The target was the archaeal UPF0201 protein A3K60_05260, or possibly one domain of it. Its binding site combined helices and loops, with several basic side chains, exposed backbone groups and small hydrophobic patches.

Target sequence: MLIVRLSARCYPTESKDKVEKAIRSIFPNVKFEGDDPIHGTSSSIEMFSELLKRQRIRNAARAVLRRGTINRTTVFKLNKQVAAVGKISFSQESHALGDIEVAFESDDIDALIESVAPDTRRIDAS

The starting design, a 69-residue minibinder: SEEEEDDDEDEEKLQRMYKRAIKRFIKRMRKITGGSGKSEEELLKSANDERWEYIVKMIREKQEEEEEQ

Predicted structure:
Amino acid sequence: MLIVRLSARCYPTESKDKVEKAIRSIFPNVKFEGDDPIHGTSSSIEMFSELLKRQRIRNAARAVLRRGTINRTTVFKLNKQVAAVGKISFSQESHALGDIEVAFESDDIDALIESVAPDTRRIDAS
Amino acid sequence: SEEEEDDDEDEEKLQRMYKRAIKRFIKRMRKITGGSGKSEEELLKSANDERWEYIVKMIREKQEEEEEQ
């Protein structure tokens, strides 16, 4: 079972609709609660996985997801403004403007990571 | 080969574009406000919606230029 949990600040001069739209570009089925922070839940990572492939960043994503893993959960951060253009960029530093905080919880977190961010340096078919 | 290896170049390029857009936005805001007294953090927070639209526009325009080449 997979649970996606999201959190993002919506500062007083930010548009909630723009923040939500940015998150939906990566997690289109998310259900939101709250105003600041905006909380979200989803059971799907299909678009997240597709964007990693399109952007050719599965190796970077693998490192980030592994680094953020504790038990059955992996936690990482995404750039909020880059998400608005429909792209994934992993935040390496906290910004004053805030990030999208993401947690994936899975019964088998290793299998989840292998499914979305396989090591692309290995060739399985010939 | 049937598969291409990811090289993460797009992630590095995207981070660079974001950092450049932030720097350009700060320079613009300093001109508008007369330049003195505020930190970068204060400037960024004081114009969140304008900053959002500016950064998104800059990244989209740069990506469109690269796709045309």
């Amino acid at each position: 079972m997979l649970i996606v949990r999201l959190s993002a600040r919506c500062y007083p001069t930010e548009s909630k609709d723009k923040v939500e739209k940015a998150i939906r570009s990566i997690f289109p089925n998310v259900k939101f609660e709250g105003d600041d922070p905006i909380h979200g839940t989803s059971s799907s990572i299909e678009m997240f996985s597709e964007l990693l492939k399109r952007q050719r960043i599965r190796n970077a994503a693998r490192a980030v997801l592994r680094r953020g893993t504790i038990n059955r959960t992996t936690v990482f951060k995404l750039n909020k403004q880059v998400a608005a253009v429909g792209k994934i960029s992993f935040s390496q530093e906290s910004h004053a403007l805030g990030d999208i905080e993401v947690a994936f919880e899975s019964d088998d977190i290793d299998a989840l990571i292998e499914s979305v961010a396989p090591d692309t340096r290995r060739i399985d078919a010939s | 080969s049937e598969e291409e290896e990811d090289d993460d170049e797009d992630e590095e390029k995207l981070q660079r574009m974001y950092k450049r857009a932030i720097k350009r936005f700060i320079k613009r805001m300093r001109k508008i406000t007369g330049g003195s007294g505020k930190s970068e953090e204060e400037l960024l927070k004081s114009a969140n919606d304008e900053r959002w639209e500016y950064i998104v526009k800059m990244i989209r325009e740069k990506q469109e230029e690269e796709e045309e080449q």

All structures and binding outcomes here came from computational prediction, and none was measured. Each mutant was built on the best design so far, called the reference, and compared with it. Residues belong to the binder unless marked as the target's.

The first replacement was Glu11Gln in helix 1, where the glutamate lay against target Ile57 and hydrogen-bonded to the backbone of target Phe90. It gave a predicted gain and became the reference. Glutamine kept the hydrogen bond and settled against target Ser89 and Phe90, suggesting that the amide fitted this loop more closely than an acid of equal length.

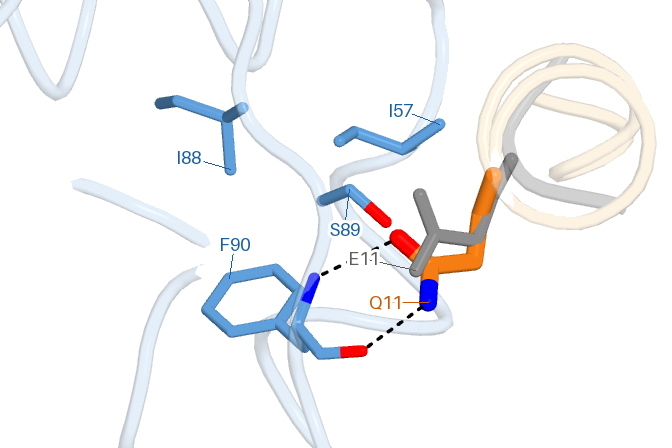
Glu11Gln near target Ile57, Ser89 and Phe90, with the old side chain gray, the new one orange and target residues blue. Throughout, dashed lines are the polar contacts of just the one model drawn; only those that persist from model to model count as bonds in the text.

Asp10Gln + Gln11Ser + Trp52Asn altered two helices. Asp10 had bonded to target Gln55 and Gln11 to target Phe90, while Trp52 in helix 3 sat among target Lys18, Val19, Ala22, Lys80, Gln81 and Ala84. The mutant ranked far lower and could not be placed reliably on the target. Disturbing three contact points together may have been too much, and no single replacement could be blamed.

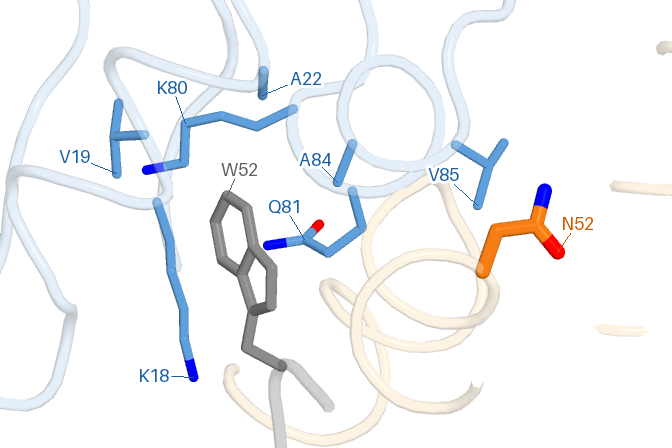
Trp52Asn laid onto the earlier pose, among target Lys18, Val19, Ala22, Gln81 and Ala84.

Next came Asp6Leu + Ile55Trp. Asp6, in the N-terminal loop, formed a salt bridge with target Arg58 and hydrogen bonds to the backbone of target Ile57 and Arg58. Ile55 in helix 3 touched target Gln81. The predicted loss was large, and no dependable complex emerged. A leucine side chain cannot make those polar bonds, and tryptophan may also have been too bulky.

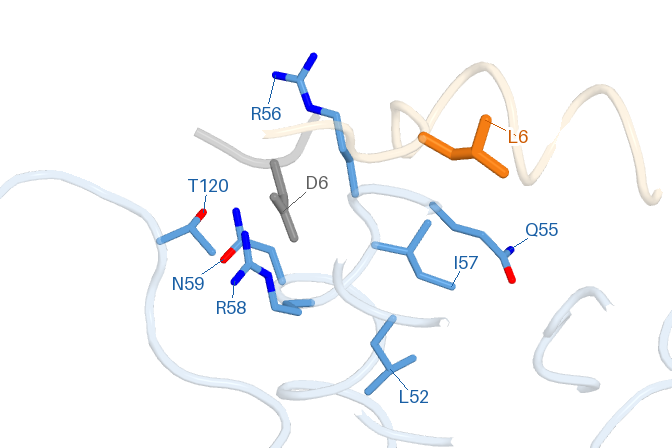
Asp6Leu superimposed on the earlier pose, beside target Arg56, Ile57, Arg58 and Thr120.

Glu5Pro + Asn48Gly changed a loop residue that touched target Arg121 and bonded through its backbone to target Arg56, plus a helix 3 residue resting on target Thr13. This mutant ranked higher, and both replacements were carried forward. Pro5 kept the old contacts and added target Thr120, while the backbones of Gly48 and Lys45 bonded to target Thr13. Proline may have stiffened the loop, and glycine may have allowed a closer approach.

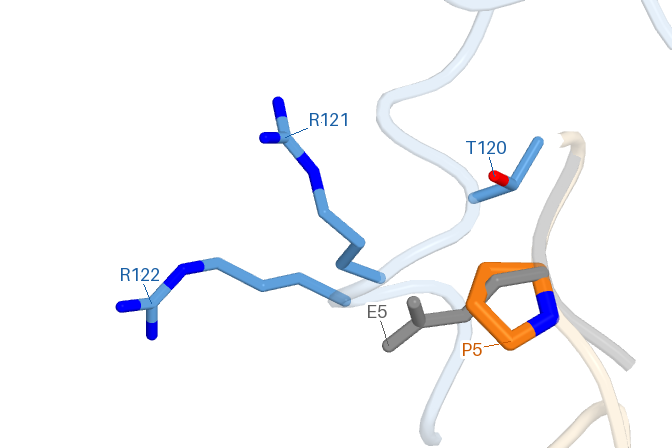
Glu5Pro next to target Thr120, Arg121 and Arg122.

In Glu4Asp + Glu41Lys + Ile59Met, the original residues respectively grazed target Arg56, met target Ala96 from helix 2 and met target Val85 from helix 3. The ranking hardly moved, so the reference stayed. Those contacts persisted, and methionine also reached target Val82. Position 41 apparently tolerated either charge.

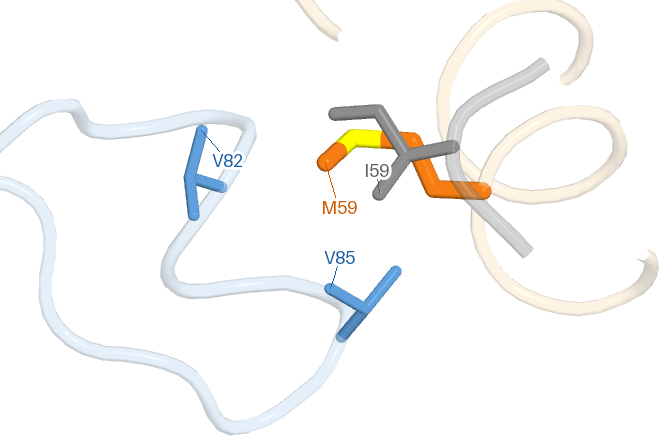
Ile59Met beside target Val82 and Val85.

Asp6Thr + Gln63Glu replaced the aspartate bonded to target Arg58 and a helix 3 glutamine that skimmed target Val85 and Lys87. The pair was computed to be unfavorable. Glu63 gained a salt bridge to target Lys87, but Thr6 only brushed target Arg56, and Pro5 left target Thr120 and Arg121. The new bridge probably could not repay the loss of the aspartate's network.

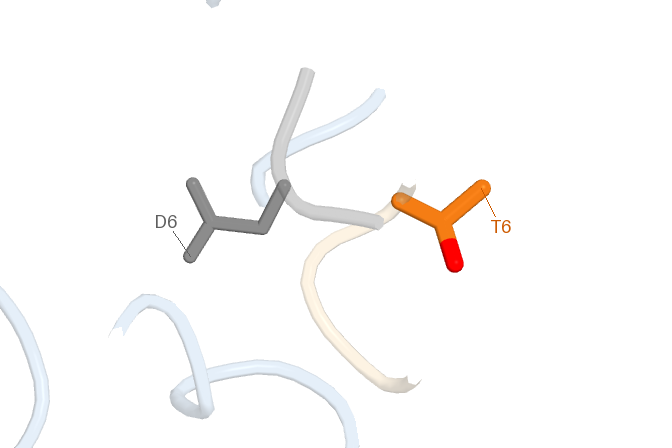
Asp6Thr, with the old binder laid onto the new pose and no target residue close enough to draw.

Before Glu3Asn + Asp10Glu + Glu53Thr, Glu3 had no lasting partner, Asp10 bonded to target Gln55, and Glu53 in helix 3 formed a salt bridge with target Lys18. A predicted gain made this mutant the reference. Glu10 kept its bond and added a salt bridge to target Lys87, Thr53 hydrogen-bonded to target Lys18, and Asn3 grazed target Asp124. The longer reach of glutamate was a plausible cause, though it was not tested alone.

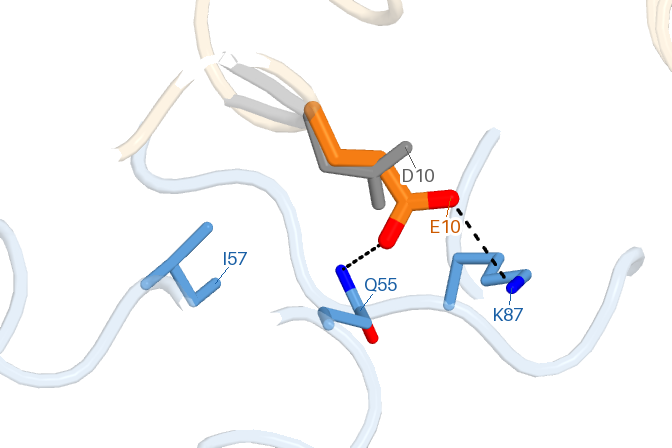
Asp10Glu with target Gln55, Ile57 and Lys87.

Gln11Asp + Arg51Phe + Trp52Asp exchanged the glutamine on target Ser89 and Phe90, a helix 3 arginine that paired with target Glu14 and touched target Gln81 and Leu97, and the tryptophan lodged between target helices. It ranked about level with the reference and was not kept. Asp11 still bonded to target Phe90, and Phe51 lay against target Gln81 and Leu97. Asp52 bonded to target Gln81 but sat near the like charge of target Glu14. Either the indole mattered less than its many contacts suggested, or the other replacements compensated.

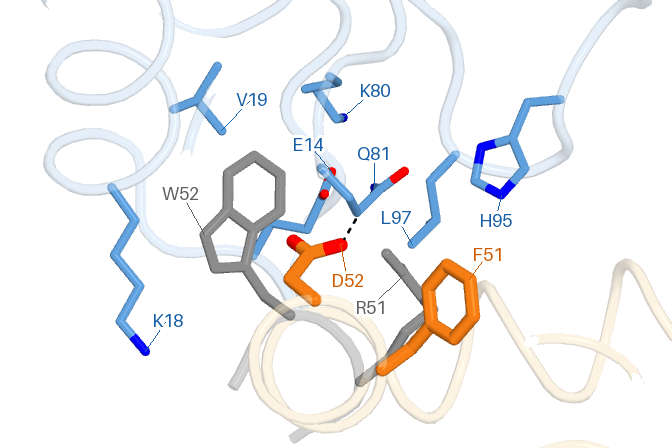
Trp52Asp and Arg51Phe among target Glu14, Lys18, Gln81 and Leu97.

Glu10Ala + Ile22Gly + Asp49Asn involved the acids paired with target Lys87 and Lys18, along with a helix 1 isoleucine that just reached target Leu97. The result was a predicted loss. Both salt bridges disappeared and Gly22 made no regular contact, although Asn49 bonded to the backbone of target Thr13 and Ser15. The missing charge pairs may have been responsible, and glycine could also have weakened helix 1.

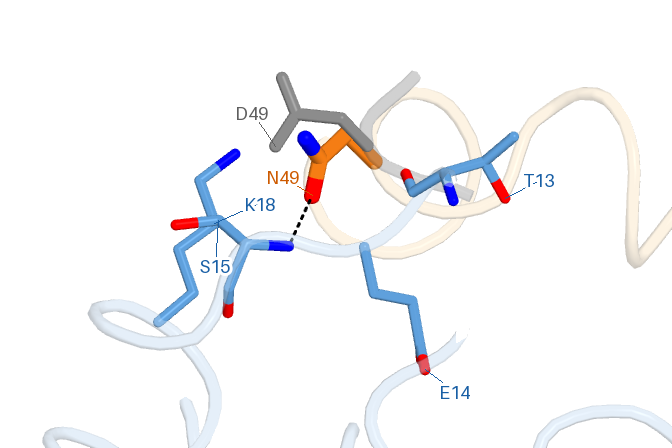
Asp49Asn near target Thr13, Glu14, Ser15 and Lys18.

Pro5Leu + Asp8Glu + Gln63Asn followed. Pro5 had rested on target Thr120 and Arg121, and Gln63 had skimmed target Lys87. Asp8, in the loop, had touched target Asn59, bonded to target Ala60 and shared a backbone hydrogen bond with target Arg56. The mutant ranked lower. Leu5 kept only its backbone bond, Glu8 had no stable partner, and Asp6 lost its salt bridge, while position 63 changed little. The cost therefore seemed to come from the loop.

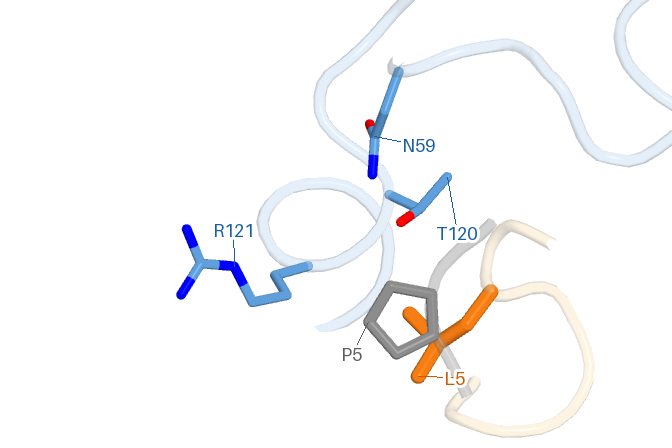
Pro5Leu beside target Asn59, Thr120 and Arg121.

Asn3Ala + Asp8Glu + Asp49Lys changed the same loop aspartate, the asparagine near target Asp124 and the acid paired with target Lys18. The combination was computed to be unfavorable. Ala3 made no contact, Glu8 only grazed target Asn59, and Lys49 kept a backbone bond to target Thr13 without the salt bridge. Pro5 and Asp6 also lost contacts, so both a displaced loop and the charge reversal may have contributed.

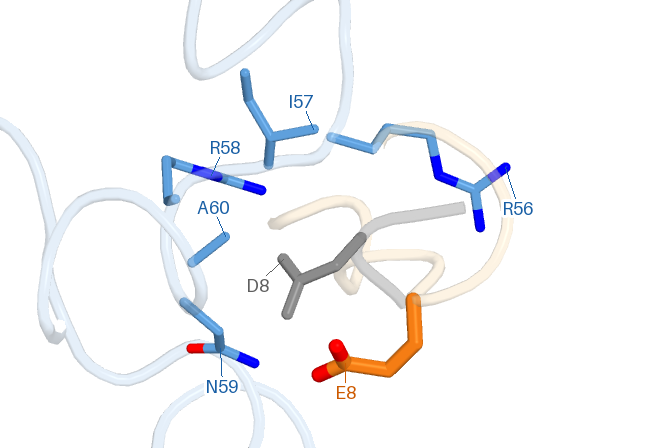
Asp8Glu along target Arg56, Arg58, Asn59 and Ala60.

For Gln11Arg + Ser46Ala + Ile59Phe, the old residues had respectively bonded to target Phe90, brushed target Thr13 from helix 2 and leaned on target Val85. A large predicted loss followed. Arg11 lost the hydrogen bond and Pro5 lost its hold, whereas Ala46 behaved like serine and Phe59 added target Val82. Arginine was the likeliest cause, being long and positive beside a basic part of the target.

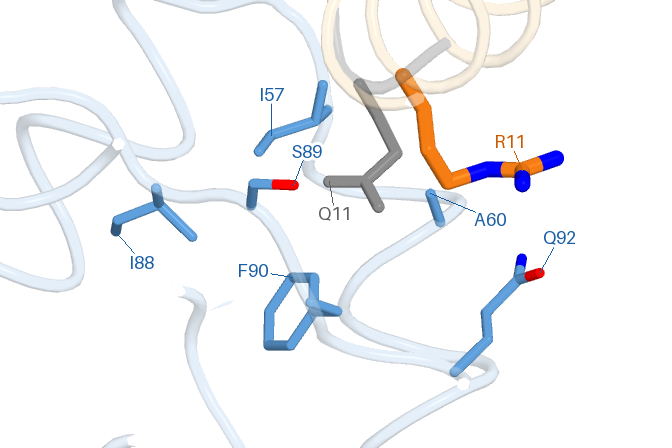
Gln11Arg near target Ile57, Ala60, Phe90 and Gln92.

Gln11Arg + Gln15Arg + Thr53Gln replaced both helix 1 glutamines bonded to the backbone of target Phe90, and the threonine bonded to target Lys18. It ranked far lower, with no trustworthy binding arrangement. There were no new contacts to interpret, but the result was consistent with arginine fitting poorly against that loop.

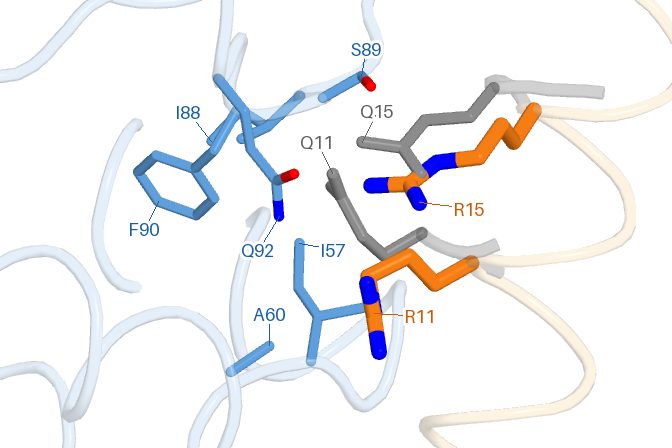
Gln11Arg and Gln15Arg with target Ile57, Ser89, Phe90 and Gln92.

Asp8Gly + Ala47Tyr + Arg51Phe altered the aspartate on target Asn59 and Ala60, a loop alanine grazing target Thr13, and the arginine paired with target Glu14. This set was computed to be favorable and became the reference. Gly8 gave up the side-chain contacts but, unlike glutamate, preserved the backbone bond to target Arg56. Tyr47 made only light contact, and Phe51 lay on target Gln81 and Leu97. Leu44 also reached target Ala96, and Ile59 reached target Val82. Better nonpolar packing may have outweighed the lost polar bonds, though no replacement was isolated.

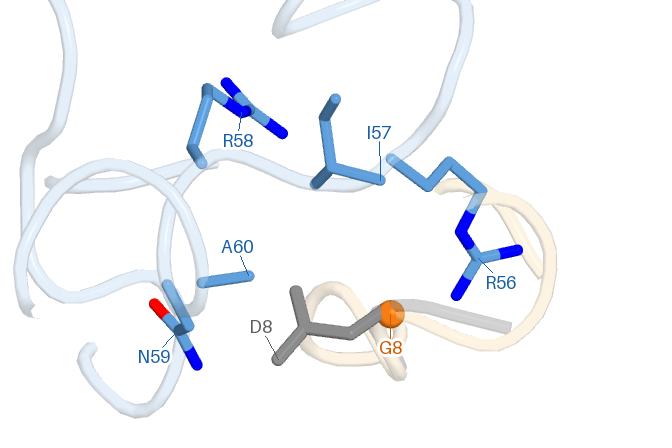
Asp8Gly along target Arg56, Arg58, Asn59 and Ala60.

Thr53Glu restored the starting residue where threonine now only skimmed target Lys18. The prediction was essentially unchanged, and threonine stayed. The salt bridge returned, so this particular charge pair seemed to be worth little.

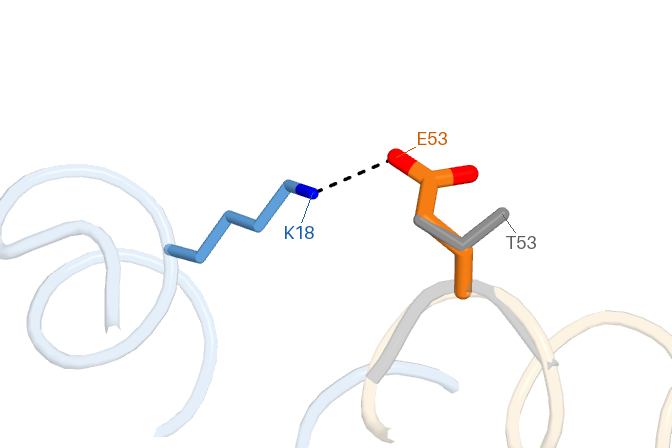
Thr53Glu facing target Lys18.

In Lys45Arg + Ser46Met + Glu50Lys, the helix 2 lysine had touched target Tyr11 and bonded through its backbone to target Thr13. Ser46 had brushed that threonine, and Glu50 had no regular partner. Neither a gain nor a loss was predicted. Arg45 added hydrogen bonds to target Tyr11 and the backbone of target Ala96, while the other two positions stayed peripheral. The extra bonds may have been too exposed to water to help.

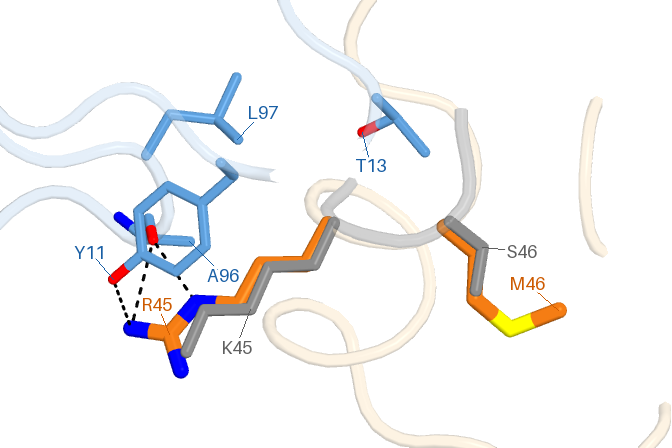
Lys45Arg and Ser46Met near target Tyr11, Thr13, Ala96 and Leu97.

Glu2Asp + Gln15Val + Tyr18Met changed a free loop residue, a glutamine bonded to target Phe90, and a helix 1 tyrosine that bonded to target Gln81 and touched target Asn79 and His95. The mutant ranked about the same and was not adopted. Asp2 stayed free, and Val15 and Met18 made only glancing contacts. Ile22 and Phe51 now met target His95, which may have offset the lost bonds.

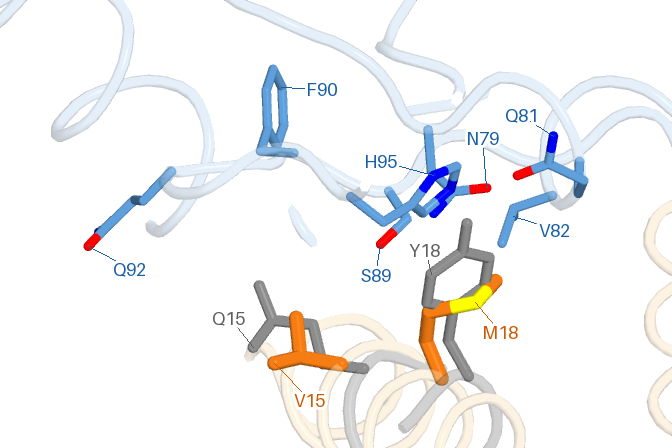
Tyr18Met and Gln15Val among target Asn79, Gln81, Phe90 and His95.

Lys45Arg was then tried alone, at the lysine contacting target Tyr11 and Thr13. It left the ranking about where it was. The same added hydrogen bonds appeared, suggesting that its earlier companions had not been masking a benefit.

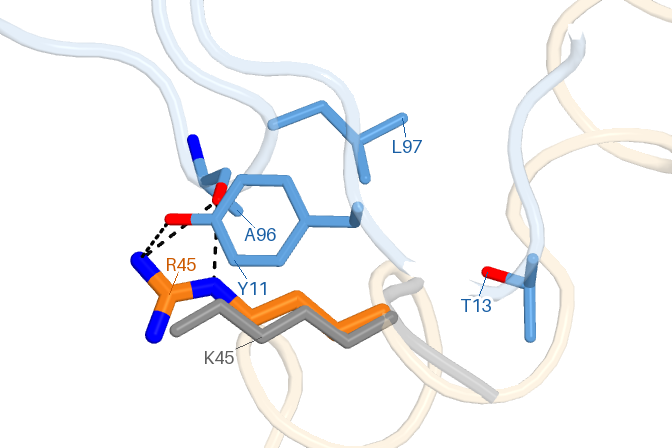
Lys45Arg beside target Tyr11, Thr13 and Ala96.

Asp6Glu + Gln15Ala + Tyr18Glu replaced the aspartate bonded to target Ile57 and Arg58, the glutamine on target Phe90 and the tyrosine on target Gln81. It produced a predicted loss. Glu6 paired with target Arg121 instead, and Pro5 lost its contacts as the loop shifted. Ala15 had no partner, and Glu18 bonded to target His95. Since positions 15 and 18 had tolerated other replacements, the longer acid at position 6 was the main suspect.

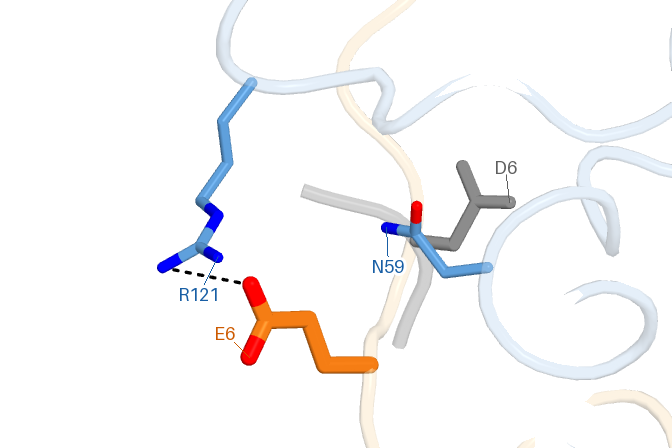
Asp6Glu near target Asn59 and Arg121, with the old binder laid onto the new pose.

The best design overall carried Glu3Asn + Glu5Pro + Asp8Gly + Asp10Glu + Glu11Gln + Ala47Tyr + Asn48Gly + Arg51Phe + Glu53Thr. It ranked far higher than the start, and its interface was predicted with confidence.

Final sequence: SENEPDDGEEQEKLQRMYKRAIKRFIKRMRKITGGSGKSEEELLKSYGDEFWTYIVKMIREKQEEEEEQ

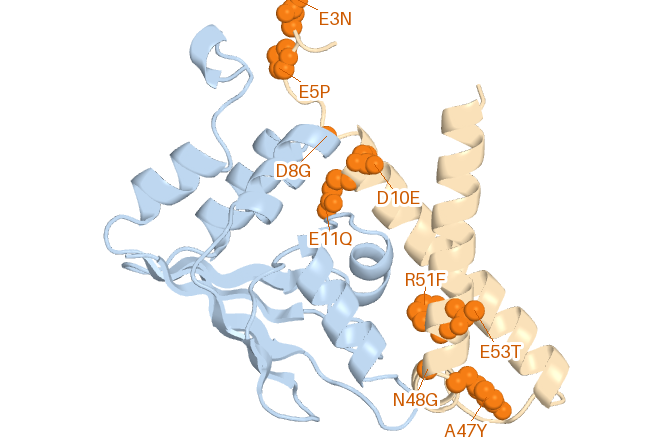
The final complex, with the target pale blue, the binder pale orange and side chains that differ from the start as orange spheres.

The predictions favored a binder whose N-terminal loop lay closely along target Arg56 to Arg58. Aspartate at position 6 appeared central, since every mutant that replaced it ranked lower, even with glutamate. Proline at 5 and glycine at 8 accompanied gains and preserved backbone bonds to target Arg56. In helix 1, the favored residues were a glutamate at 10, long enough to reach target Lys87, and a glutamine at 11 bonded to the backbone of target Phe90. That glutamine was the only replacement to give a predicted gain on its own.

In helix 3, the preferred design had glycine at 48 against target Thr13, aspartate at 49 paired with target Lys18, phenylalanine at 51 on target Gln81 and Leu97, and nonpolar side chains at 56 and 59 over target Val85. Trp52 made broad contacts but was replaceable in one combination, and positions 15, 18, 41, 45 and 53 also tolerated change. The replacements to avoid, all judged from combined mutants, were arginine at 11, glutamate at 8, and those that removed Asp6 or the acids at 10 and 49.